User: The target is a Death domain-containing protein from Bacillaceae.

Target sequence: MQNYIHWLSHQKVKADMKWGELQITTERIERLIEVVEANNYNYKYEEMYLEILNAWKNNDFSQADKEHNFIWELQGGTLGEATGLLTEEEEQAFIKLHFE

Starting nanobody, numbered sequentially along the chain: QVQLQESGGGLVQSGGSLRLSCAASRNIDDFVKTGWYRQAPGNQRELVASITGYGLTYYVDSVKGRFTISRDIAENTVYLQMNSLNPEDTAVYYCKGVIVEGFDRTDYWGKGTQVTVSS

Expert: The structures and binding effects described here are computed, and only experiments could confirm them.

User: What happens with D29R in the nanobody's CDR1 and L56V in CDR2?

Expert: Predicted binding is weaker, so the starting design remains the working design. Asp29 forms a salt bridge with target Lys44, whereas the positively charged Arg29 makes only a backbone hydrogen bond to it. The shorter Val56 also gives up most of Leu56's contact with target Gln75. The lost charge pair is a plausible cause, though neither substitution is isolated.

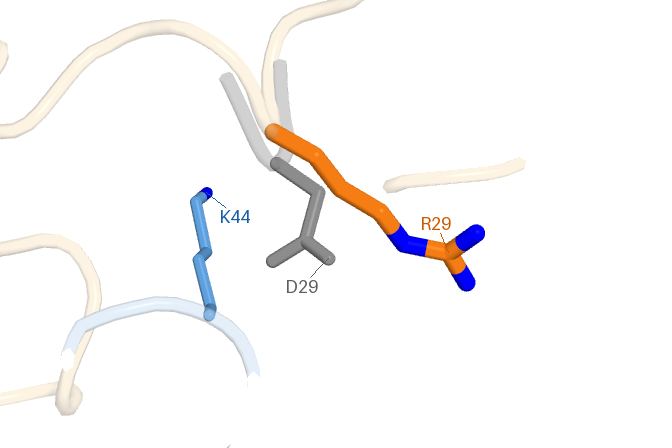
D29R beside target Lys44, with the old side chain gray, the new one orange and target residues blue. Only one of the repeated predictions is pictured each time, with dashes for its possible hydrogen bonds; some don't hold up in repeat predictions, and the text doesn't count them.

User: How about Y54F with V100I in CDR3?

Expert: Predicted binding is about the same, and neither is kept. Without its hydroxyl, Phe54 loses the hydrogen bond to target Tyr49, but still lies against Tyr45 and Leu74 and adds Lys44. Ile100 retains valine's contact with target Phe70 and reaches Glu73.

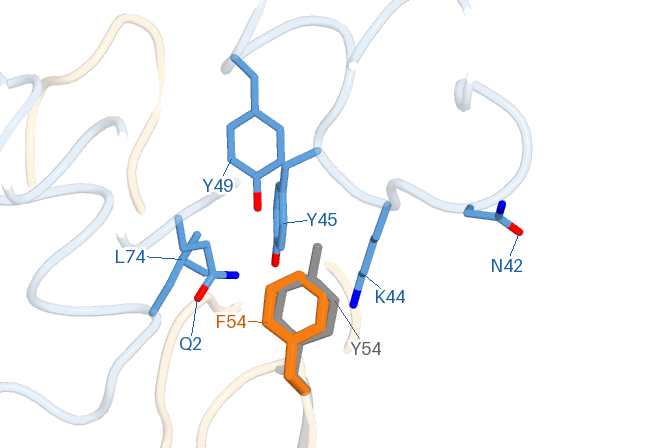
Y54F with target Lys44, Tyr45, Tyr49 and Leu74.

User: And V32Q, T52S, G102Q and F103V together?

Expert: This is a far poorer predicted binder. No reliable binding arrangement emerges, so only the old contacts can guide us. Val32 sits against target Phe70 and Leu74, Thr52 meets Leu74, and Gly102 grazes Gln63. Phe103 lies among target Met48, Glu51, Ile52, Lys66, Glu67 and Phe70. Making Val32 polar and shrinking Phe103 could both remove hydrophobic contact.

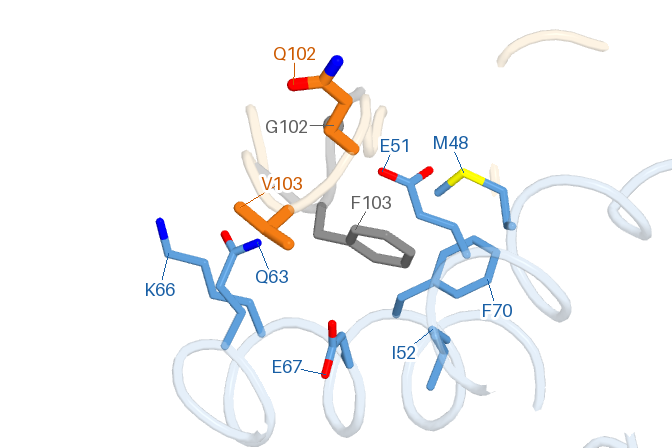
F103V and G102Q laid onto the earlier design's pose, near target Met48, Ile52, Gln63 and Phe70.

User: What do G53D and R105K do?

Expert: They leave predicted binding essentially level and are not adopted. Where glycine hardly reaches, Asp53 gains a salt bridge with target Lys44 and a hydrogen bond to Tyr45, while binder Tyr54 loses its bond to target Tyr49. Lys105 preserves arginine's salt bridges with target Glu73 and Glu81, suggesting that either positive side chain can serve.

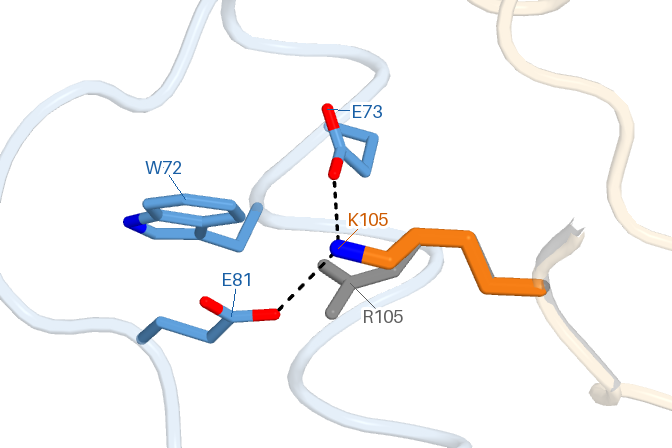
R105K with target Trp72, Glu73 and Glu81.

User: What about G102R and D104E?

Expert: The pair is predicted to be tolerated, with no gain to carry forward. Arg102, like glycine, only brushes target Gln63. Glu104 keeps aspartate's negative charge and its salt bridge with target Lys66, and also rests against that lysine.

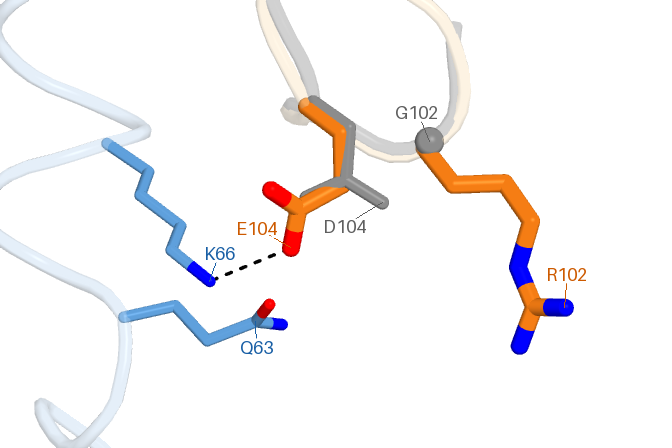
D104E and G102R near target Gln63 and Lys66.

User: How does T52D fare with R105M?

Expert: It is expected to hurt badly, and the variant has no dependable placement on the target. Thr52 touches target Leu74 and hydrogen-bonds to its backbone, a setting that may suit a charged aspartate poorly. Uncharged methionine cannot replace Arg105's salt bridges with target Glu73 and Glu81.

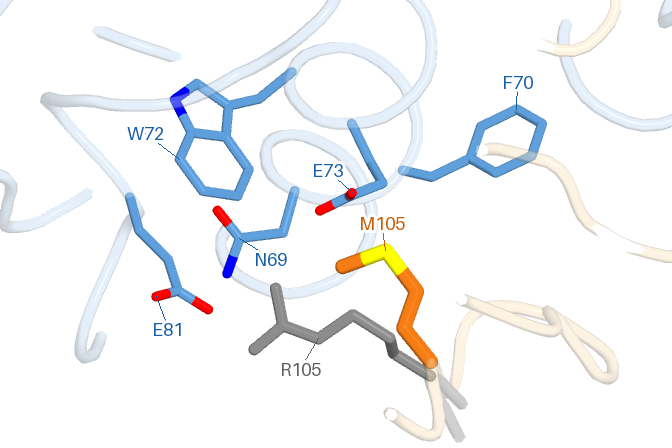
R105M near target Trp72, Glu73 and Glu81.

User: And V100L with R105Q?

Expert: Predicted binding is much weaker, with no trustworthy model of the complex. Leucine changes the branching of the side chain facing target Phe70, and glutamine removes the positive charge facing Glu73 and Glu81. Both variants that neutralize binder position 105 fare badly, which points to the charge, although each has a second substitution.

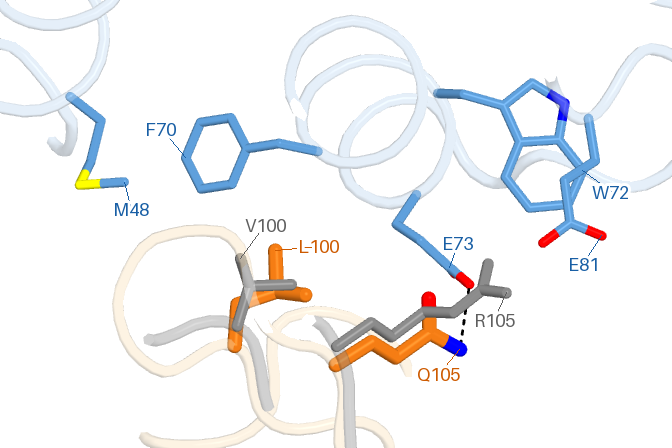
R105Q and V100L near target Phe70, Glu73 and Glu81.

User: What comes of Y58P, V98A, F103L and D104F?

Expert: The set is predicted to be severely damaging, and the new contacts cannot be placed. It removes Tyr58's ring from beside target Thr78, trims Val98 next to Glu73, replaces the extensively contacting Phe103 ring and eliminates the charge that pairs with Lys66. Proline may also distort the binder's backbone. Any of these could contribute.

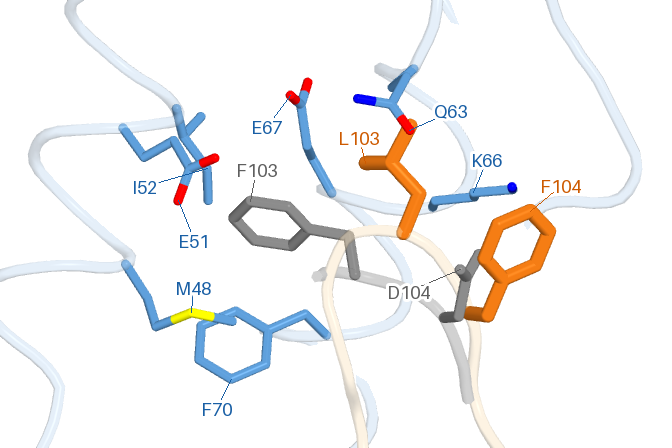
F103L and D104F laid onto the earlier design's pose, near target Met48, Ile52, Lys66 and Phe70.

User: What if L56F accompanies D104E?

Expert: Predicted binding hardly moves, so the working design stays. Phe56 makes no consistent target contact, giving up leucine's hold on Gln75, while Glu104 again pairs with target Lys66. The Gln75 contact appears dispensable.

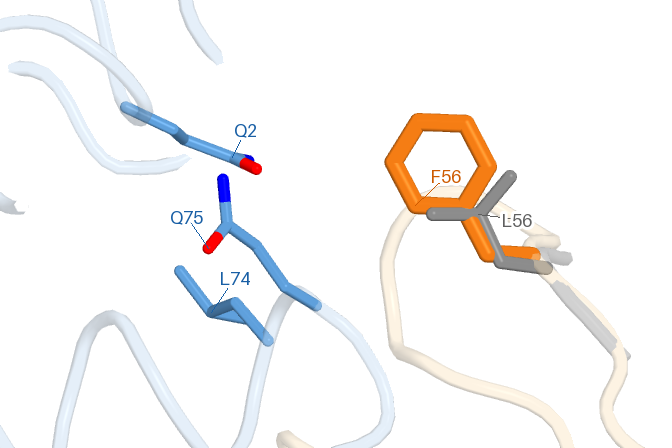
L56F near target Leu74 and Gln75.

User: How about Y54F with I99L?

Expert: This is an equally good predicted binder, and it is not taken up. Phe54 again trades the hydrogen bond to target Tyr49 for contact with Lys44. Neither isoleucine nor leucine at binder position 99 steadily engages the target. Binder Tyr58 also loses touch with target Thr78, at no evident cost.

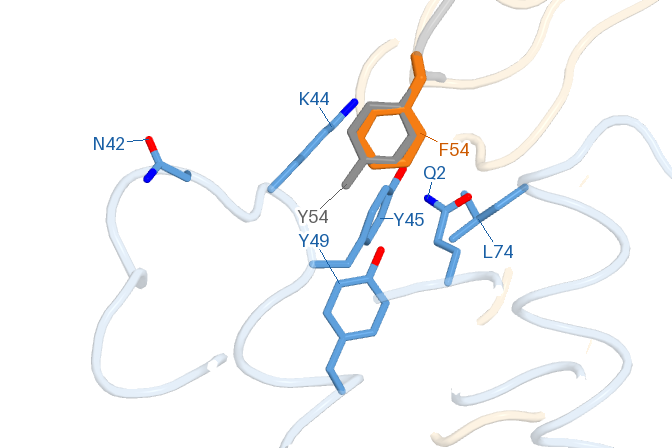
Y54F among target Lys44, Tyr45, Tyr49 and Leu74.

User: What about V32Y and L56T?

Expert: They are expected to hurt greatly, leaving no convincing bound arrangement. Tyrosine may be too bulky for Val32's place against target Phe70 and Leu74, while threonine puts a small polar group by Gln75. Since the Gln75 contact seems dispensable, position 32 is the likelier culprit.

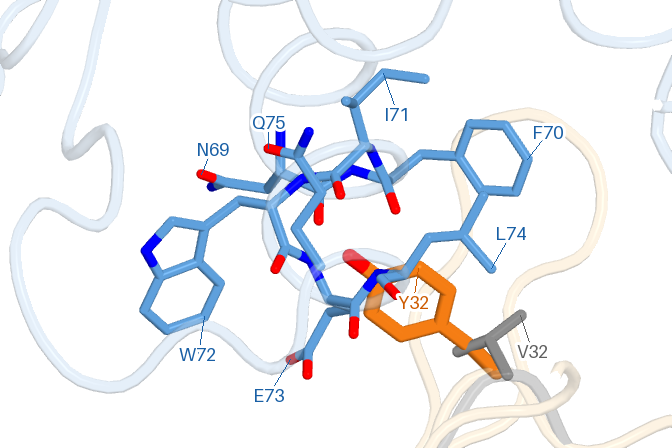
V32Y laid onto the earlier design's pose, near target Phe70, Glu73 and Leu74.

User: And Y54F with Y58S?

Expert: These are predicted to be tolerated but bring no improvement, and are left out. Phe54 lies against target Lys44, Tyr45 and Leu74 without the bond to Tyr49. Ser58 loses tyrosine's contact with target Thr78 and finds no lasting replacement, so the ring at 58 seems optional.

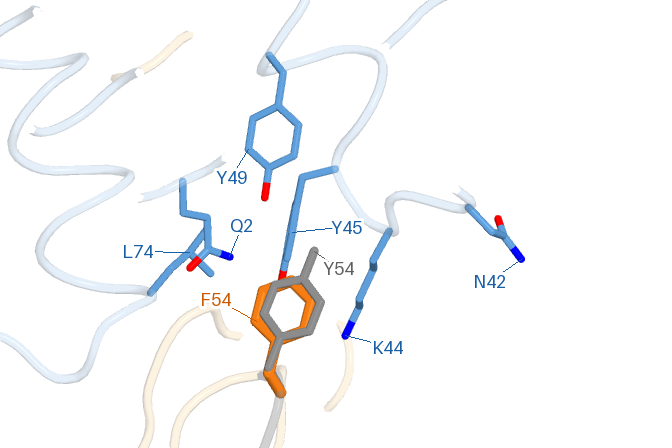
Y54F beside target Lys44, Tyr45, Tyr49 and Leu74.

User: How do D29S, V98A, F103Y and D104L fare?

Expert: Predicted binding is far weaker, and the variant cannot be positioned with confidence. Ser29 and Leu104 lack the charges that pair with target Lys44 and Lys66. Ala98 offers less surface to target Glu73, and Tyr103 adds a hydroxyl to the ring beside Met48, Ile52 and Phe70. Their separate effects are unknown.

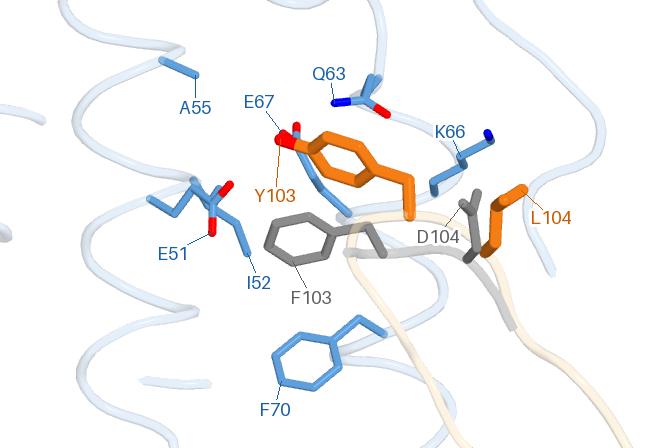
F103Y and D104L laid onto the earlier design's pose, near target Ile52, Lys66, Glu67 and Phe70.

User: What happens with Y54W and F103N?

Expert: Predicted binding is roughly unchanged, and the variant is not kept. The nanobody, however, sits differently. Trp54 meets target Asn69, Trp72 and Glu81 instead of Tyr45 and Leu74, while Asn103 leaves phenylalanine's site and just skims Lys44. This therefore does not show that the original arrangement can do without Phe103.

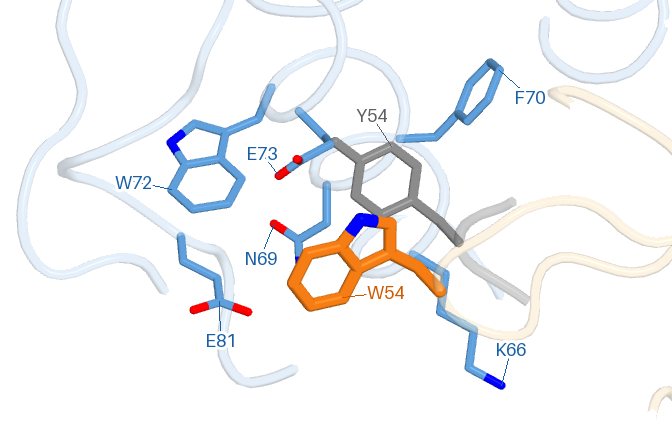
Y54W with the old binder laid onto the new pose, near target Asn69, Trp72 and Glu81.

User: What about F31P, K33R, G53Y and Y58R?

Expert: The result is a poorer predicted binder. Pro31, like phenylalanine, scarcely touches target Tyr45, while Tyr53 now leans on it. Arg33 keeps lysine's salt bridge with target Glu73 and backbone bond to Gly77, adding one to Gly76. Arg58 contacts Gly76 instead of Thr78. Elsewhere, binder Asp29 loses its salt bridge with target Lys44, and binder Tyr54 its bond to target Tyr49. Those losses may outweigh the gains.

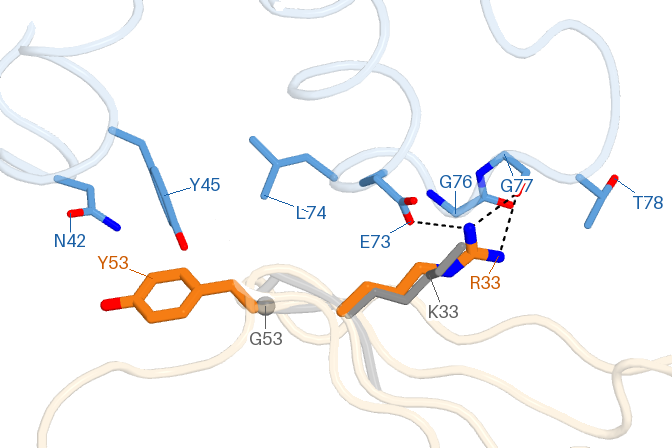
K33R and G53Y near target Tyr45, Glu73, Gly76 and Gly77.

User: And K33R, Y54F, Y58N and V100I?

Expert: Predicted binding is stronger, and this becomes the working design. Arg33 holds target Glu73 and hydrogen-bonds to the backbone of Gly76 as well as Gly77. Asn58 trades contact with Thr78 for a bond to Gly76's backbone. Phe54 and Ile100 repeat their earlier contacts.

Y54F and V100I were neutral as a pair, so the gain may come from the new bonds to the target's glycine loop, where the lack of side chains leaves the backbone accessible. No variant isolates this, and Arg33 also appeared in a poorer predicted binder.

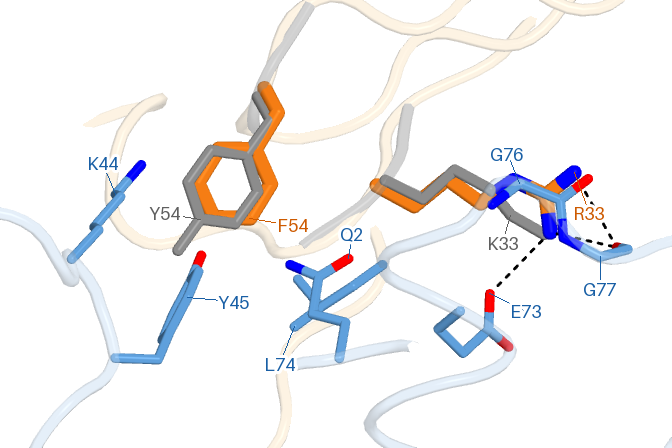
Y54F and K33R with target Tyr45, Glu73, Leu74, Gly76 and Gly77.

User: On that design, what do D29E, V32N, G102A and R105K do?

Expert: They are predicted to be highly damaging and are dropped. Glu29 keeps its charge but loses the salt bridge with target Lys44. Val32 touches target Tyr45 and Leu74 in the working design, and polar Asn32 retains only Leu74. Ala102 grazes Met48 instead of Gln63, and Lys105 still pairs with Glu73 and Glu81. The losses at 29 and 32 seem the likeliest causes.

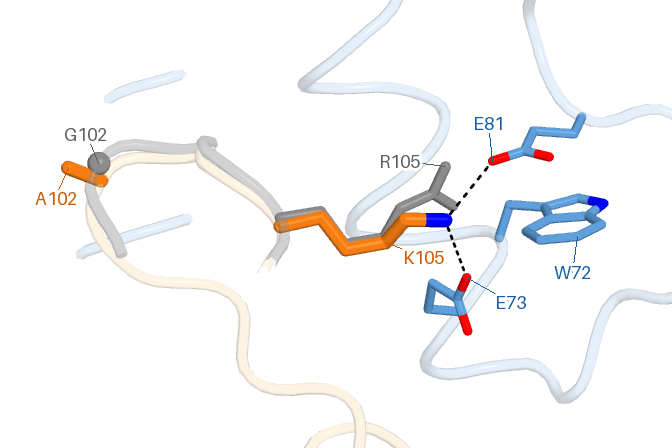
R105K and G102A, with target Trp72, Glu73 and Glu81.

User: How about F31L, V32S, G102I and F103Y?

Expert: This is a much poorer predicted binder, so the working design stands. Leu31 loses a faint contact with target Tyr45, and Ser32 hardly reaches Tyr45 or Leu74. Ile102 takes over Phe103's site among target Met48, Glu51, Ile52, Glu67 and Phe70, while Tyr103 shifts toward Gln63 and Lys66 and hydrogen-bonds to Glu67. Binder Thr52 and Phe54 also come away from target Leu74. Refilling the site apparently does not make up for these changes.

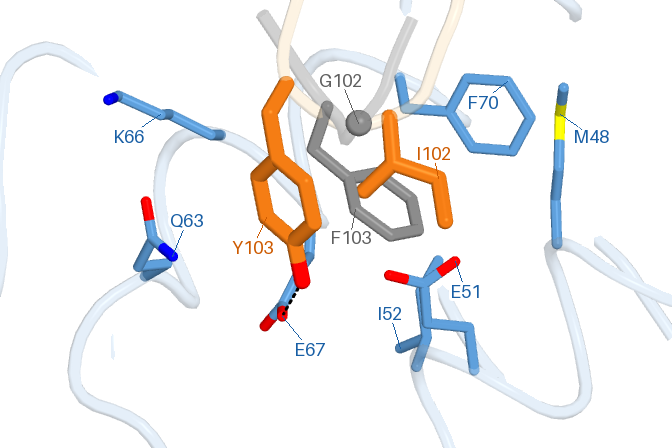
F103Y and G102I among target Met48, Ile52, Gln63, Glu67 and Phe70.

User: What about L56V with V98I?

Expert: The pair is expected to help, and both join the working design. Val56 only skims target Gln75 and Gly76, and Ile98 touches Glu73 less than valine did. Binder Thr52 regains its bond to the backbone of target Leu74, and Asn58 gains contact with Thr78. Against that, binder Val32, Phe54 and Arg105 lose close contact with target Tyr45, Lys44 and Glu73, respectively, though Arg105 keeps its salt bridges. These mixed changes do not clearly explain the gain.

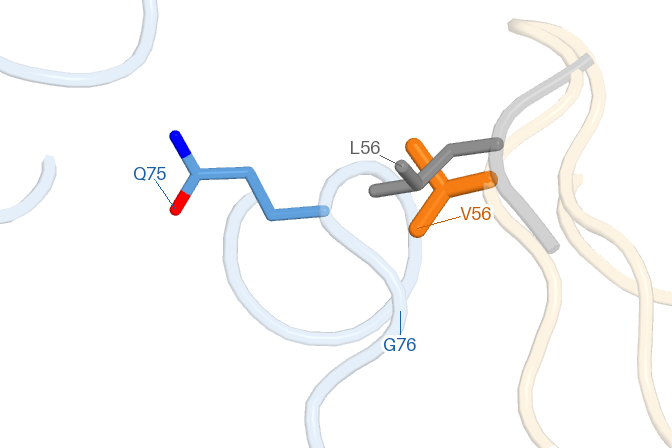
L56V beside target Gln75 and Gly76.

User: Which design is best overall, and what does this target want from a binder?

Expert: The best carries K33R, Y54F, L56V, Y58N, V98I and V100I. It is a far better predicted binder than the start, with moderate confidence in its interface.

Final sequence: QVQLQESGGGLVQSGGSLRLSCAASRNIDDFVRTGWYRQAPGNQRELVASITGFGVTNYVDSVKGRFTISRDIAENTVYLQMNSLNPEDTAVYYCKGIIIEGFDRTDYWGKGTQVTVSS

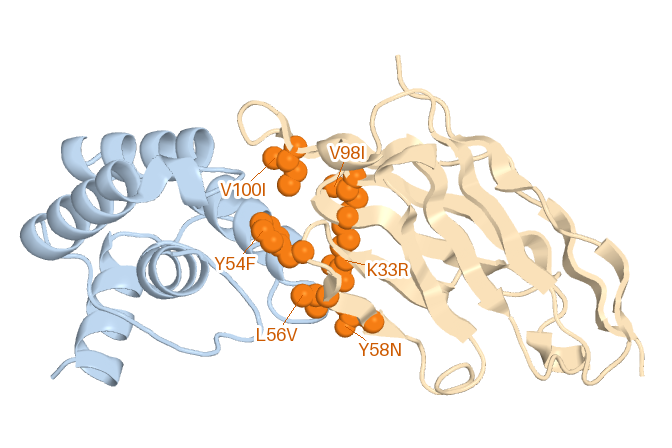
The final complex, with the target pale blue, the binder pale orange and side chains that differ from the start as orange spheres.

The predictions favor hydrophobic contacts supported by matching charges. Binder Phe103 lies against target Met48, Ile52 and Phe70, with Ile100 also on Phe70. Val32, Thr52 and Phe54 gather around target Leu74, and the ring at 54 seems not to need a hydroxyl.

They also favor aspartate at binder position 29 for target Lys44, either acidic residue at 104 for Lys66, and a positive charge at 105 for Glu73 and Glu81. Arg33 adds a salt bridge to Glu73 and, with Thr52 and Asn58, hydrogen-bonds to the target backbone between Leu74 and Gly77.

Although the evidence comes from combined substitutions, the predictions argue against polar or bulky residues at 32, against losing the salt bridges at 29, 104 or 105, and against replacing Phe103 if this binding arrangement is to be kept.